# Design review: an antibody Fv against ubiquitin-like protein 5

The starting design was an antibody Fv that sat against loops and a helical patch of ubiquitin-like protein 5, mainly through its heavy chain.

Target: IDLRKEMIEVNCIDRLGKMTKVRCSESDTIGDLKELVADQVGTSAERIILKKWYTVFKDHICLRDYEITHLFEIEIYYK

Starting design: VH: QVQLVQSGGGLVKPGGSLRLSCAASGFNLEYFPMSWIRQAPGKGLEWVSDINDDGDDIEYADFVKGRLTISRDNVKNSMYLHMNSLRVEDTAVYYCARQSFAGLVWGQGTLVTVSA VL: EIVMTQSPGTLSLSPGETATLSCRASQMDENAKAAWYQQRRGQAPRLLIYGTSNRDTDTPDRFRGSGSGTDFILTISRLEPEDFAVYYCQYRSDGTWTFGQGTKLEIK

Modelled complex:
């Protein structure tokens, strides 16, 4: 049932409401997630800011450490 | 499991000082903003102070007036409230809390009694 | 400054009944969400409802949150003895949050 036990799907939503679904590992860093998002939306990872409400996620921290779980909604902003 | 364990309260005379401690276990404190919230006997919850994850964005309630200072020590996985010039009206249970996306995760509370 | 007003201040009911607790913000904010906390005598508050309507992991399904804008509701169905406690709402918006003054749910 759980072929990749640490794999999750994260829903990244921009200001226009466009959702990008990203399959990643809970052991990935936010920086890793930014690279995956960048590939899908066609930009560079360094232009991307990921946040939730008033928390701006930091690149070096793992998704698991922020308690980001399967189907978590993350907000995308651009520099 | 995620826990916040508090210590450092007690009885102190007006004008005195205390340091409240809040130790995190089951998570790294450095990843989360933190708060102090107090509750006077028989009263509601009152916000005291916030500190962001980096420690460079700190906010205080107006009643603090420079008497209380929030700080964090990420090496010890702990947060502190340094209390000075204490007044009788500061008597309360003081809670530390982690700011999570869902809401607050609370410590067990530490009683501070300021009495002549 | 946003003031959160909870009503009623005290609600007296019997086990098995349904409680309706209200929380109103003094200003409209379409992006605001409510959280609800239960505080039993002698204990720290604990999270029940977040994001206005989502139950925390250990929250029984008889607790339901709803609302938007300025008006938020906590409904507790089939009251059990352990539900008689003080309930606080927390209004959360754009890095700012504030507590209501509490509603005491007491046994009739």
């Amino acid at each position: 049932i759980d072929l990749r036990k640490e794999m999750i799907e994260v829903n990244c939503i921009d200001r226009l409401g466009k959702m990008t679904k990203v399959r990643c590992s809970e052991s990935d860093t936010i920086g890793d997630l930014k690279e995956l998002v960048a590939d899908q939306v066609g930009t560079s990872a360094e232009r991307i800011i990921l946040k939730k409400w008033y928390t701006v996620f930091k690149d070096h921290i793992c998704l698991r450490d922020y308690e980001i779980t399967h189907l978590f909604e993350i907000e995308i902003y651009y520099k | 499991q995620v826990q916040l364990v508090q210590s450092g309260g007690g009885l102190v005379k007006p004008g005195g000082s205390l340091r409240l401690s809040c130790a995190a276990s089951g998570f790294n404190l450095e990843y989360f903003p933190m708060s102090w919230i107090r509750q006077a006997p028989g009263k509601g919850l009152e916000w005291v102070s916030d500190i962001n994850d980096d420690g460079d964005d700190i906010e205080y309630a107006d009643f603090v007036k420079g008497r209380l200072t929030i700080s964090r020590d990420n090496v010890k996985n702990s947060m502190y409230l340094h209390m000075n010039s204490l007044r009788v009206e500061d008597t309360a249970v003081y809670y530390c809390a982690r700011q999570s996306f869902a809401g607050l995760v609370w410590g067990q509370g530490t009683l501070v009694t300021v009495s002549a | 400054e946003i003031v959160m007003t909870q009503s009623p201040g005290t609600l007296s009911l019997s086990p098995g009944e349904t409680a309706t607790l209200s929380c109103r913000a003094s200003q409209m904010d379409e992006n605001a969400k409510a959280a609800w906390y239960q505080q039993r005598r002698g204990q720290a508050p604990r999270l029940l409802i977040y994001g206005t309507s989502n139950r925390d992991t250990d929250t029984p399904d008889r607790f339901r949150g709803s609302g938007s804008g300025t008006d938020f509701i906590l409904t507790i169905s089939r009251l059990e003895p352990e539900d008689f406690a003080v309930y606080y709402c927390q209004y959360r918006s754009d890095g700012t949050w504030t507590f209501g003054q509490g509603t005491k749910l007491e046994i009739k």

Numbering runs sequentially along each chain. Heavy-chain Phe101, in CDR-H3, nestled among target Lys52, Thr55, Phe57, Tyr66 and Phe72, while heavy-chain Arg98 formed a salt bridge with target Glu67. In CDR-H1, Tyr31 lay against target Ile61 and Asp65, and Phe32 against target Tyr66 and Glu67. Asp53 and Asp54 of CDR-H2 paired with target Lys58. Light-chain Arg92 rested on target Tyr54 and hydrogen-bonded to it.

All structures and binding outcomes here were computed, not measured. Each mutant was made from the best design so far, called the parent.

## 1. Heavy-chain 53 and light-chain 95

Changing heavy-chain aspartate 53 to leucine and light-chain glycine 95 to asparagine lowered computed binding. The mutant could not be placed reliably on the target. Leucine cannot supply the salt bridge to target Lys58, a plausible cost, though the larger residue beside target Tyr54 may also have mattered.

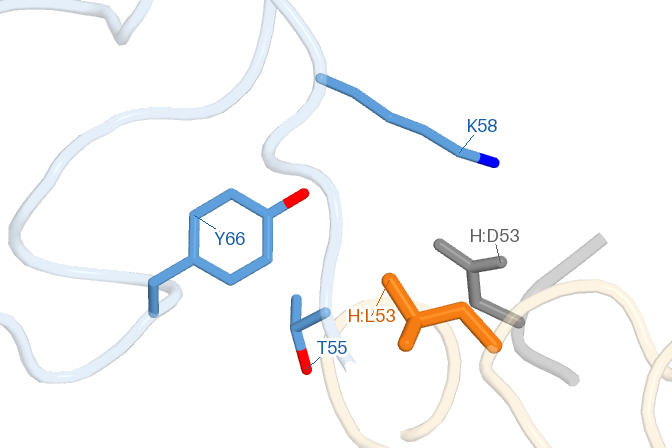
Heavy-chain aspartate 53 (gray) to leucine (orange), with target Thr55, Lys58 and Tyr66 in blue. Only one of the repeated predictions is pictured each time, with dashes for its possible hydrogen bonds; the discussion ignores those that don't recur across predictions.

## 2. Heavy-chain 31

With heavy-chain tyrosine 31 changed to arginine, the mutant was predicted to bind worse. The ring had covered target Ile61 and Asp65. Arginine might in principle pair with that aspartate, but no dependable structure emerged to support the idea.

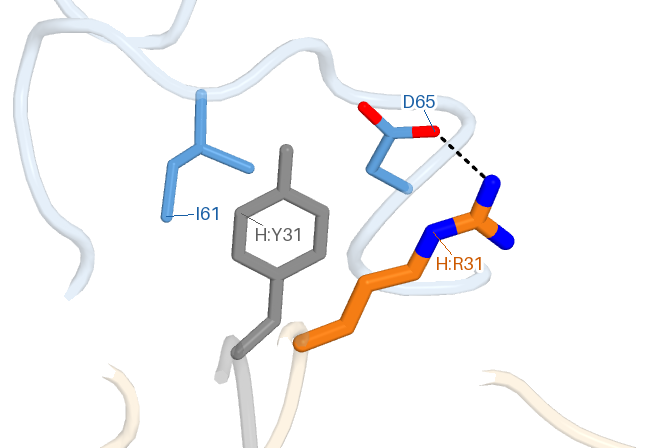
Heavy-chain tyrosine 31 to arginine, beside target Ile61 and Asp65.

## 3. Heavy-chain 31

Mutating heavy-chain tyrosine 31 to lysine also sent computed binding down and left the pose uncertain. Together with arginine, this suggested that a long, positive side chain suited the site poorly, despite the nearby target Asp65.

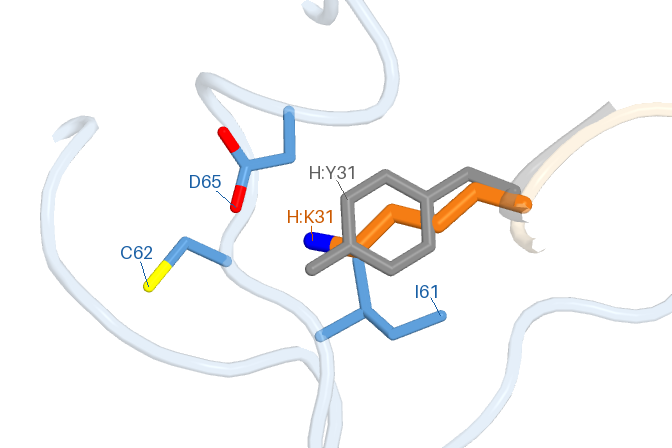
Heavy-chain tyrosine 31 to lysine, overlaid on the parent's pose near target Ile61, Cys62 and Asp65.

## 4. Heavy-chain 32

Heavy-chain phenylalanine 32 to alanine reduced computed binding. The ring had leaned on target Tyr66 and Glu67, and a methyl group probably could not cover that surface. The modelled complex was too uncertain to confirm this.

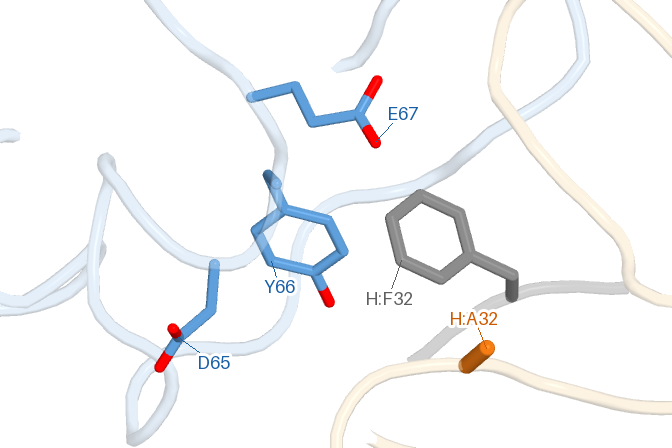
Heavy-chain phenylalanine 32 to alanine, with target Asp65, Tyr66 and Glu67.

## 5. Heavy-chain 32 and 102

The mutant combining heavy-chain phenylalanine 32 to tryptophan and alanine 102 to asparagine was predicted to bind better and became the parent. Tryptophan kept the contacts with target Tyr66 and Glu67, while asparagine, like alanine, only grazed target Trp53. The broader ring may have covered the helical patch more fully, but neither mutation was tested alone.

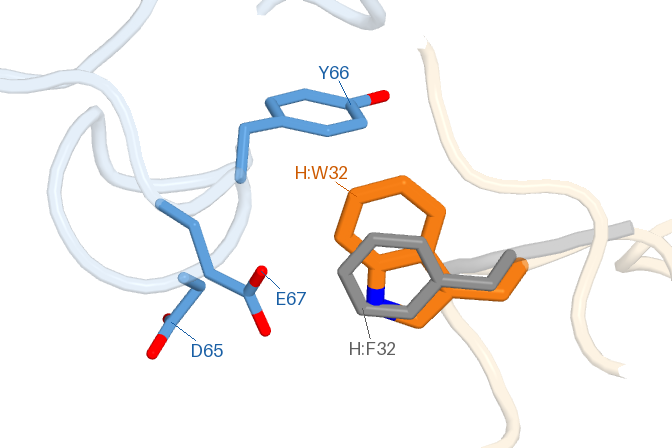
Heavy-chain phenylalanine 32 to tryptophan, with target Asp65, Tyr66 and Glu67.

## 6. Heavy-chain 31, 32 and 102

Heavy-chain tyrosine 31 to leucine, tryptophan 32 to aspartate and asparagine 102 to glutamine together drove computed binding far down. No trustworthy pose remained. Aspartate removed the ring from target Tyr66 and would bring negative charge near target Glu67, a likely penalty that could not be separated from the other mutations.

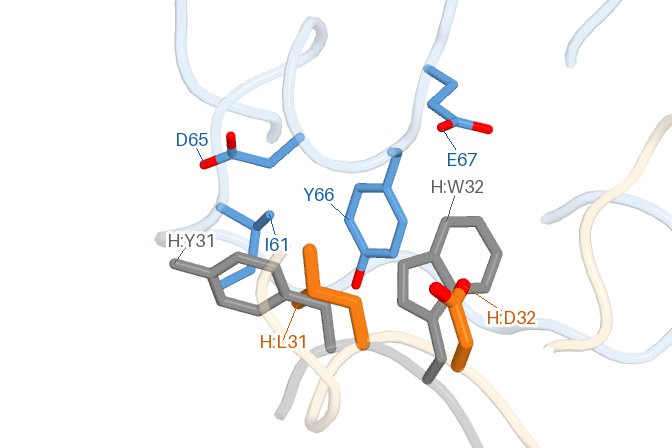
Heavy-chain tyrosine 31 to leucine and tryptophan 32 to aspartate, with target Ile61, Asp65, Tyr66 and Glu67.

## 7. Heavy-chain 101

Heavy-chain phenylalanine 101 to tyrosine left computed binding about the same, so the parent stayed. The ring kept its neighbours and added a hydrogen bond to the backbone of target Tyr66. That bond may only have repaid the cost of taking the hydroxyl out of water.

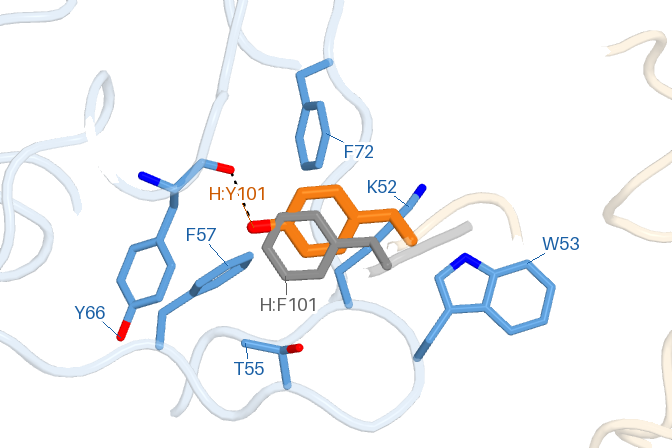
Heavy-chain phenylalanine 101 to tyrosine, among target Lys52, Thr55, Phe57, Tyr66 and Phe72.

## 8. Heavy-chain 98 and 102

After mutation of heavy-chain arginine 98 to tyrosine and asparagine 102 to serine, the design was predicted to bind far worse. Its placement was unreliable. Losing the salt bridge to target Glu67 seemed the likelier cause, since heavy-chain Asn102 had hardly reached target Trp53, but neither change was isolated.

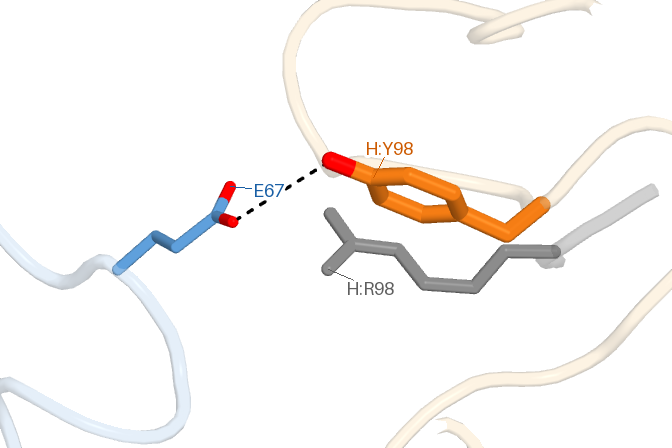
Heavy-chain arginine 98 to tyrosine, beside target Glu67.

## 9. Heavy-chain 31

Heavy-chain tyrosine 31 to alanine raised computed binding and was carried forward. Alanine still touched target Ile61 and met Tyr66 in place of Asp65. Heavy-chain Asn28 now lay against target Asp65 and hydrogen-bonded to it, and heavy-chain Asp53 added packing against target Lys58, although light-chain Lys33 lost contact with target Trp53. Removing bulk apparently let CDR-H1 settle better, which would also fit the results with arginine and lysine.

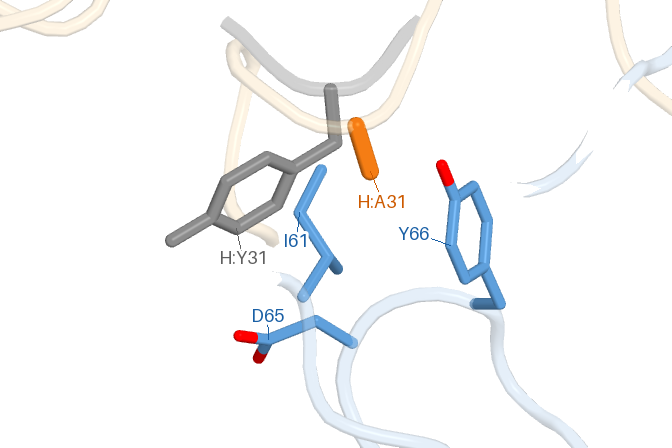
Heavy-chain tyrosine 31 to alanine, with target Ile61, Asp65 and Tyr66.

## 10. Heavy-chain 53 and 54

On changing heavy-chain aspartate 53 to leucine and aspartate 54 to asparagine, computed binding went down. Leucine still lay against target Lys58 and asparagine brushed it, but the salt bridges were gone. Packing alone seemed a poor substitute for negative charge beside this lysine.

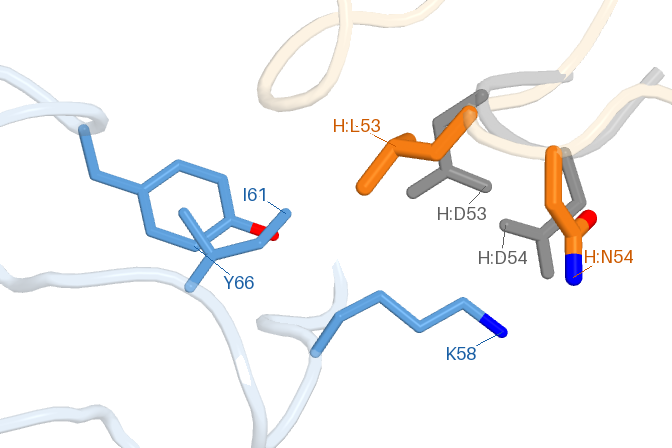
Heavy-chain aspartate 53 to leucine and aspartate 54 to asparagine, with target Lys58, Ile61 and Tyr66.

## 11. Heavy-chain 101, light-chain 32 and 94

This mutant combined heavy-chain phenylalanine 101 to isoleucine with light-chain alanine 32 to aspartate and aspartate 94 to glutamate. It was predicted to bind better and became the parent.

Isoleucine kept target Lys52, Thr55, Phe57 and Phe72, exchanged Tyr66 for Trp53, and formed a backbone-to-backbone hydrogen bond with target Tyr54. Neither new light-chain residue touched the target consistently. Heavy-chain Asp54 lost its salt bridge to target Lys58, and light-chain Arg92 its hydrogen bond to target Tyr54. The compact, branched isoleucine may have helped the backbones meet, though its share of the gain was not isolated.

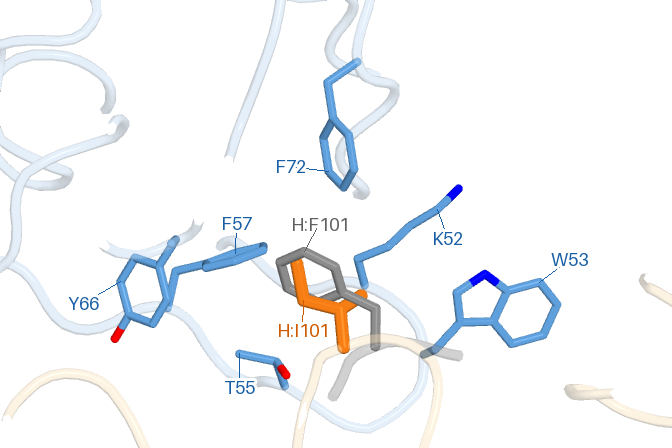
Heavy-chain phenylalanine 101 to isoleucine, among target Lys52, Trp53, Thr55, Phe57, Tyr66 and Phe72.

## 12. Heavy-chain 53 and 101, light-chain 54

Heavy-chain aspartate 53 to serine and isoleucine 101 to leucine, with light-chain asparagine 54 to aspartate, lowered computed binding. Serine gave up the salt bridge to target Lys58. Leucine lost target Lys52, Trp53 and the backbone bond to Tyr54, and the light-chain aspartate left target Trp53. Heavy-chain Glu30 gained a hydrogen bond to target His60 and heavy-chain Asp54 rejoined target Lys58, apparently without making up the losses.

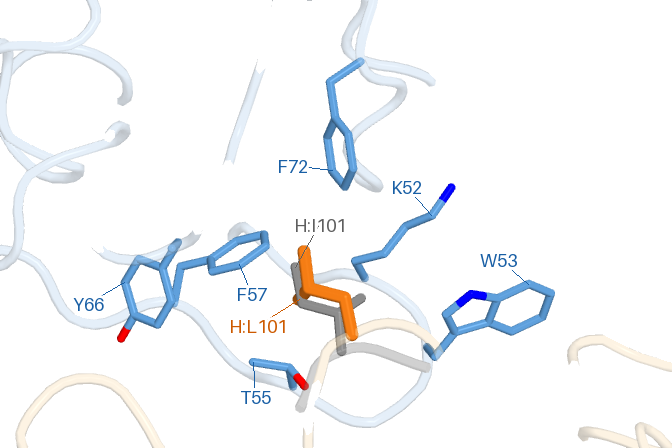
Heavy-chain isoleucine 101 to leucine, among target Lys52, Trp53, Thr55, Phe57 and Phe72.

## 13. Heavy-chain 99 and 100, light-chain 30

With heavy-chain glutamine 99 to asparagine, heavy-chain serine 100 to histidine and light-chain glutamate 30 to aspartate, computed binding fell sharply. Serine had skimmed target Tyr54 and Thr55, whereas histidine hydrogen-bonded to target Glu67. The other mutated positions stayed peripheral. Heavy-chain Asp54 regained its salt bridge, but heavy-chain Ile101 lost its backbone bond to target Tyr54, suggesting that CDR-H3 had shifted.

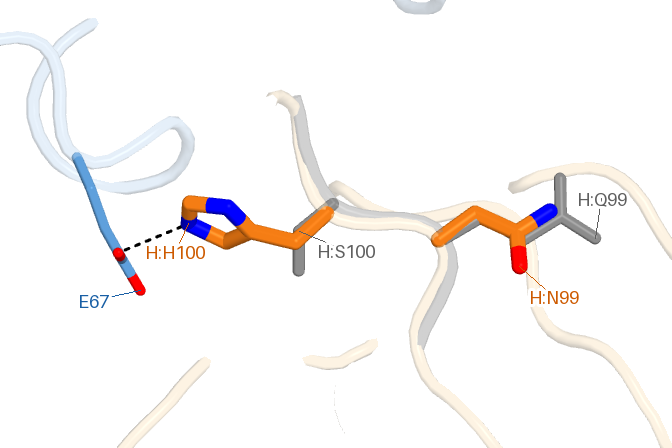
Heavy-chain serine 100 to histidine and glutamine 99 to asparagine, with target Glu67.

## 14. Light-chain 54 and 92

Light-chain asparagine 54 to glutamate and arginine 92 to glycine left computed binding essentially level and were not kept. Glutamate preserved the packing against target Trp53, while glycine scarcely reached target Tyr54. The arginine's contact with that tyrosine therefore appeared dispensable, unless the glutamate offset its loss.

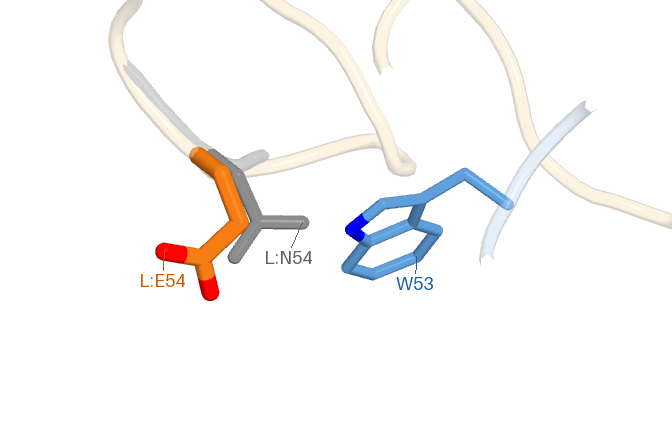
Light-chain asparagine 54 to glutamate, beside target Trp53.

## 15. Heavy-chain 101 and light-chain 51

The mutant with heavy-chain isoleucine 101 to methionine and light-chain glycine 51 to serine was predicted to bind worse. Methionine reached target Tyr66 but lost Trp53, Thr55 and the backbone bond to Tyr54, while serine only brushed target Trp53. Heavy-chain Glu30 and Asp54 again engaged target His60 and Lys58, respectively. A flexible, unbranched side chain may have held CDR-H3 less well.

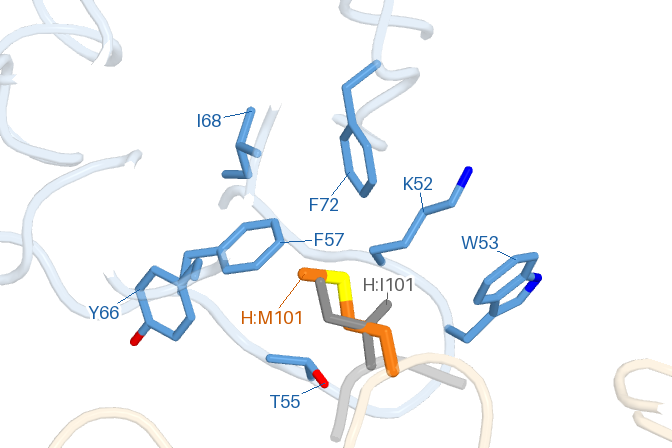
Heavy-chain isoleucine 101 to methionine, among target Lys52, Trp53, Thr55, Phe57, Tyr66 and Phe72.

## 16. Heavy-chain 100

Heavy-chain serine 100 to histidine, on its own, sent computed binding far down. As in mutant 13, histidine bonded to target Glu67 and heavy-chain Ile101 lost its backbone bond to target Tyr54. Light-chain Lys33 regained contact with target Trp53. Histidine alone thus sufficed for a large loss, probably because its bulk disturbed the loop's fit.

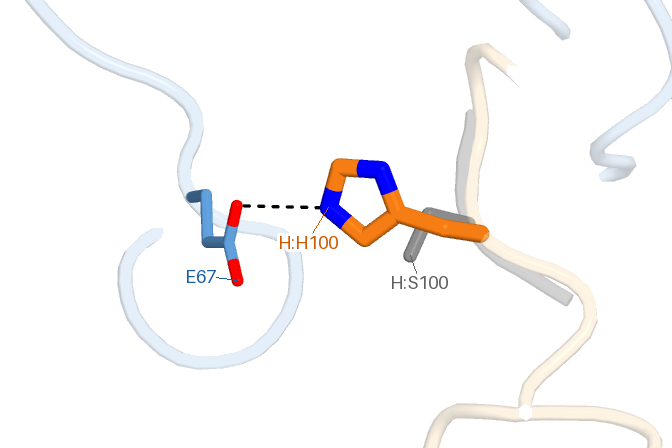
Heavy-chain serine 100 to histidine, beside target Glu67.

## 17. Heavy-chain 32 and 53, light-chain 50

Heavy-chain tryptophan 32 to proline and aspartate 53 to alanine, with light-chain tyrosine 50 to lysine, gave a mutant predicted to bind far worse. It had no credible pose. In the parent, the tryptophan had covered target Tyr66 and bonded to the backbone of target Asp65, the aspartate had paired with target Lys58, and the framework tyrosine had met target Trp53. Removing these supports together probably undid the interface.

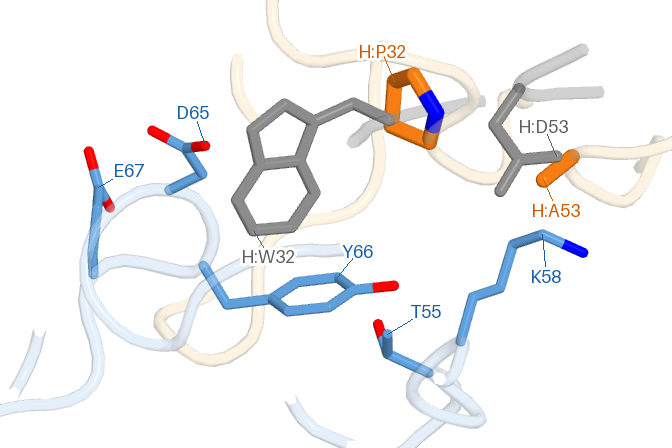
Heavy-chain tryptophan 32 to proline and aspartate 53 to alanine, with target Lys58, Asp65, Tyr66 and Glu67.

## 18. Heavy-chain 101 and 103, light-chain 51

Following heavy-chain isoleucine 101 to valine, heavy-chain glycine 103 to asparagine and light-chain glycine 51 to leucine, computed binding dropped steeply. Valine retained only target Lys52 and Thr55, losing the aromatic neighbours and the backbone bond, and asparagine made no lasting contact. Leucine met target Trp53 as light-chain Tyr50 left it. Gains elsewhere, including a hydrogen bond from light-chain Asp29 to target Tyr54, did not compensate. Valine may have been too short, and replacing the glycines may have crowded the loops.

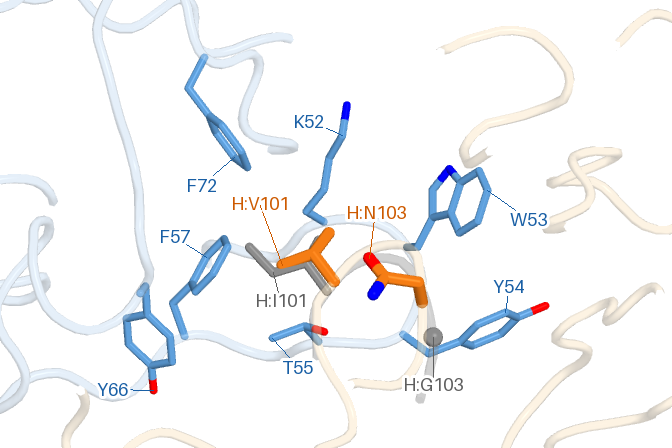
Heavy-chain isoleucine 101 to valine and glycine 103 to asparagine, with target Lys52, Trp53, Tyr54, Thr55, Phe57 and Phe72.

## The final design and what the target favored

Mutant 11 was the best overall, predicted to bind far better than the start, with a confidently modelled interface. It differed from the start by heavy-chain Ala31, Trp32, Ile101 and Asn102, and light-chain Asp32 and Glu94.

Final design: VH: QVQLVQSGGGLVKPGGSLRLSCAASGFNLEAWPMSWIRQAPGKGLEWVSDINDDGDDIEYADFVKGRLTISRDNVKNSMYLHMNSLRVEDTAVYYCARQSINGLVWGQGTLVTVSA VL: EIVMTQSPGTLSLSPGETATLSCRASQMDENDKAAWYQQRRGQAPRLLIYGTSNRDTDTPDRFRGSGSGTDFILTISRLEPEDFAVYYCQYRSEGTWTFGQGTKLEIK

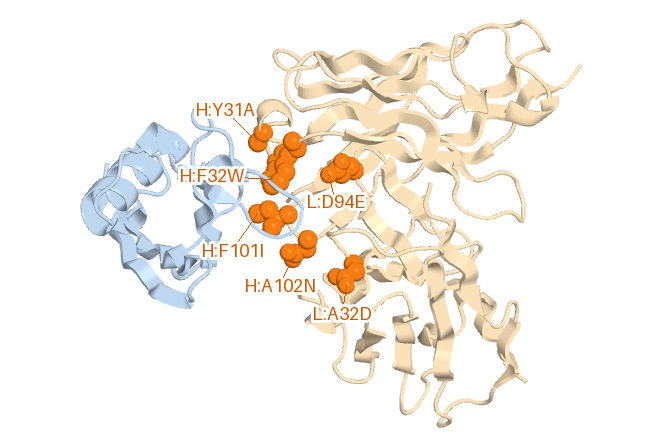
The final complex, with the target in pale blue, the binder in pale orange and side chains that differ from the start as orange spheres.

The predictions favored a hydrophobic residue at heavy-chain 101 large enough to reach target Phe57 and Phe72. The best design used isoleucine, with its backbone bonded to target Tyr54. Leucine, methionine and valine appeared only in poorer mutants, always alongside other mutations. At the helical patch, the predictions favored a small side chain at heavy-chain 31 and a large aromatic one at 32, with heavy-chain Asn28 bonding to target Asp65.

They also favored keeping heavy-chain Asp53 opposite target Lys58 and heavy-chain Arg98 opposite target Glu67, though neither was mutated alone. The heavy-chain Asp54 salt bridge appeared optional. Light-chain Tyr50 and Asn54 covered target Trp53, and light-chain Arg92 seemed replaceable.

The changes to avoid, by these predictions, were long positive side chains at heavy-chain 31, loss of the ring at 32, neutral replacements at 53 or 98, and histidine at 100. New side-chain hydrogen bonds did not rescue computed binding in any mutant that lost the backbone bond to target Tyr54.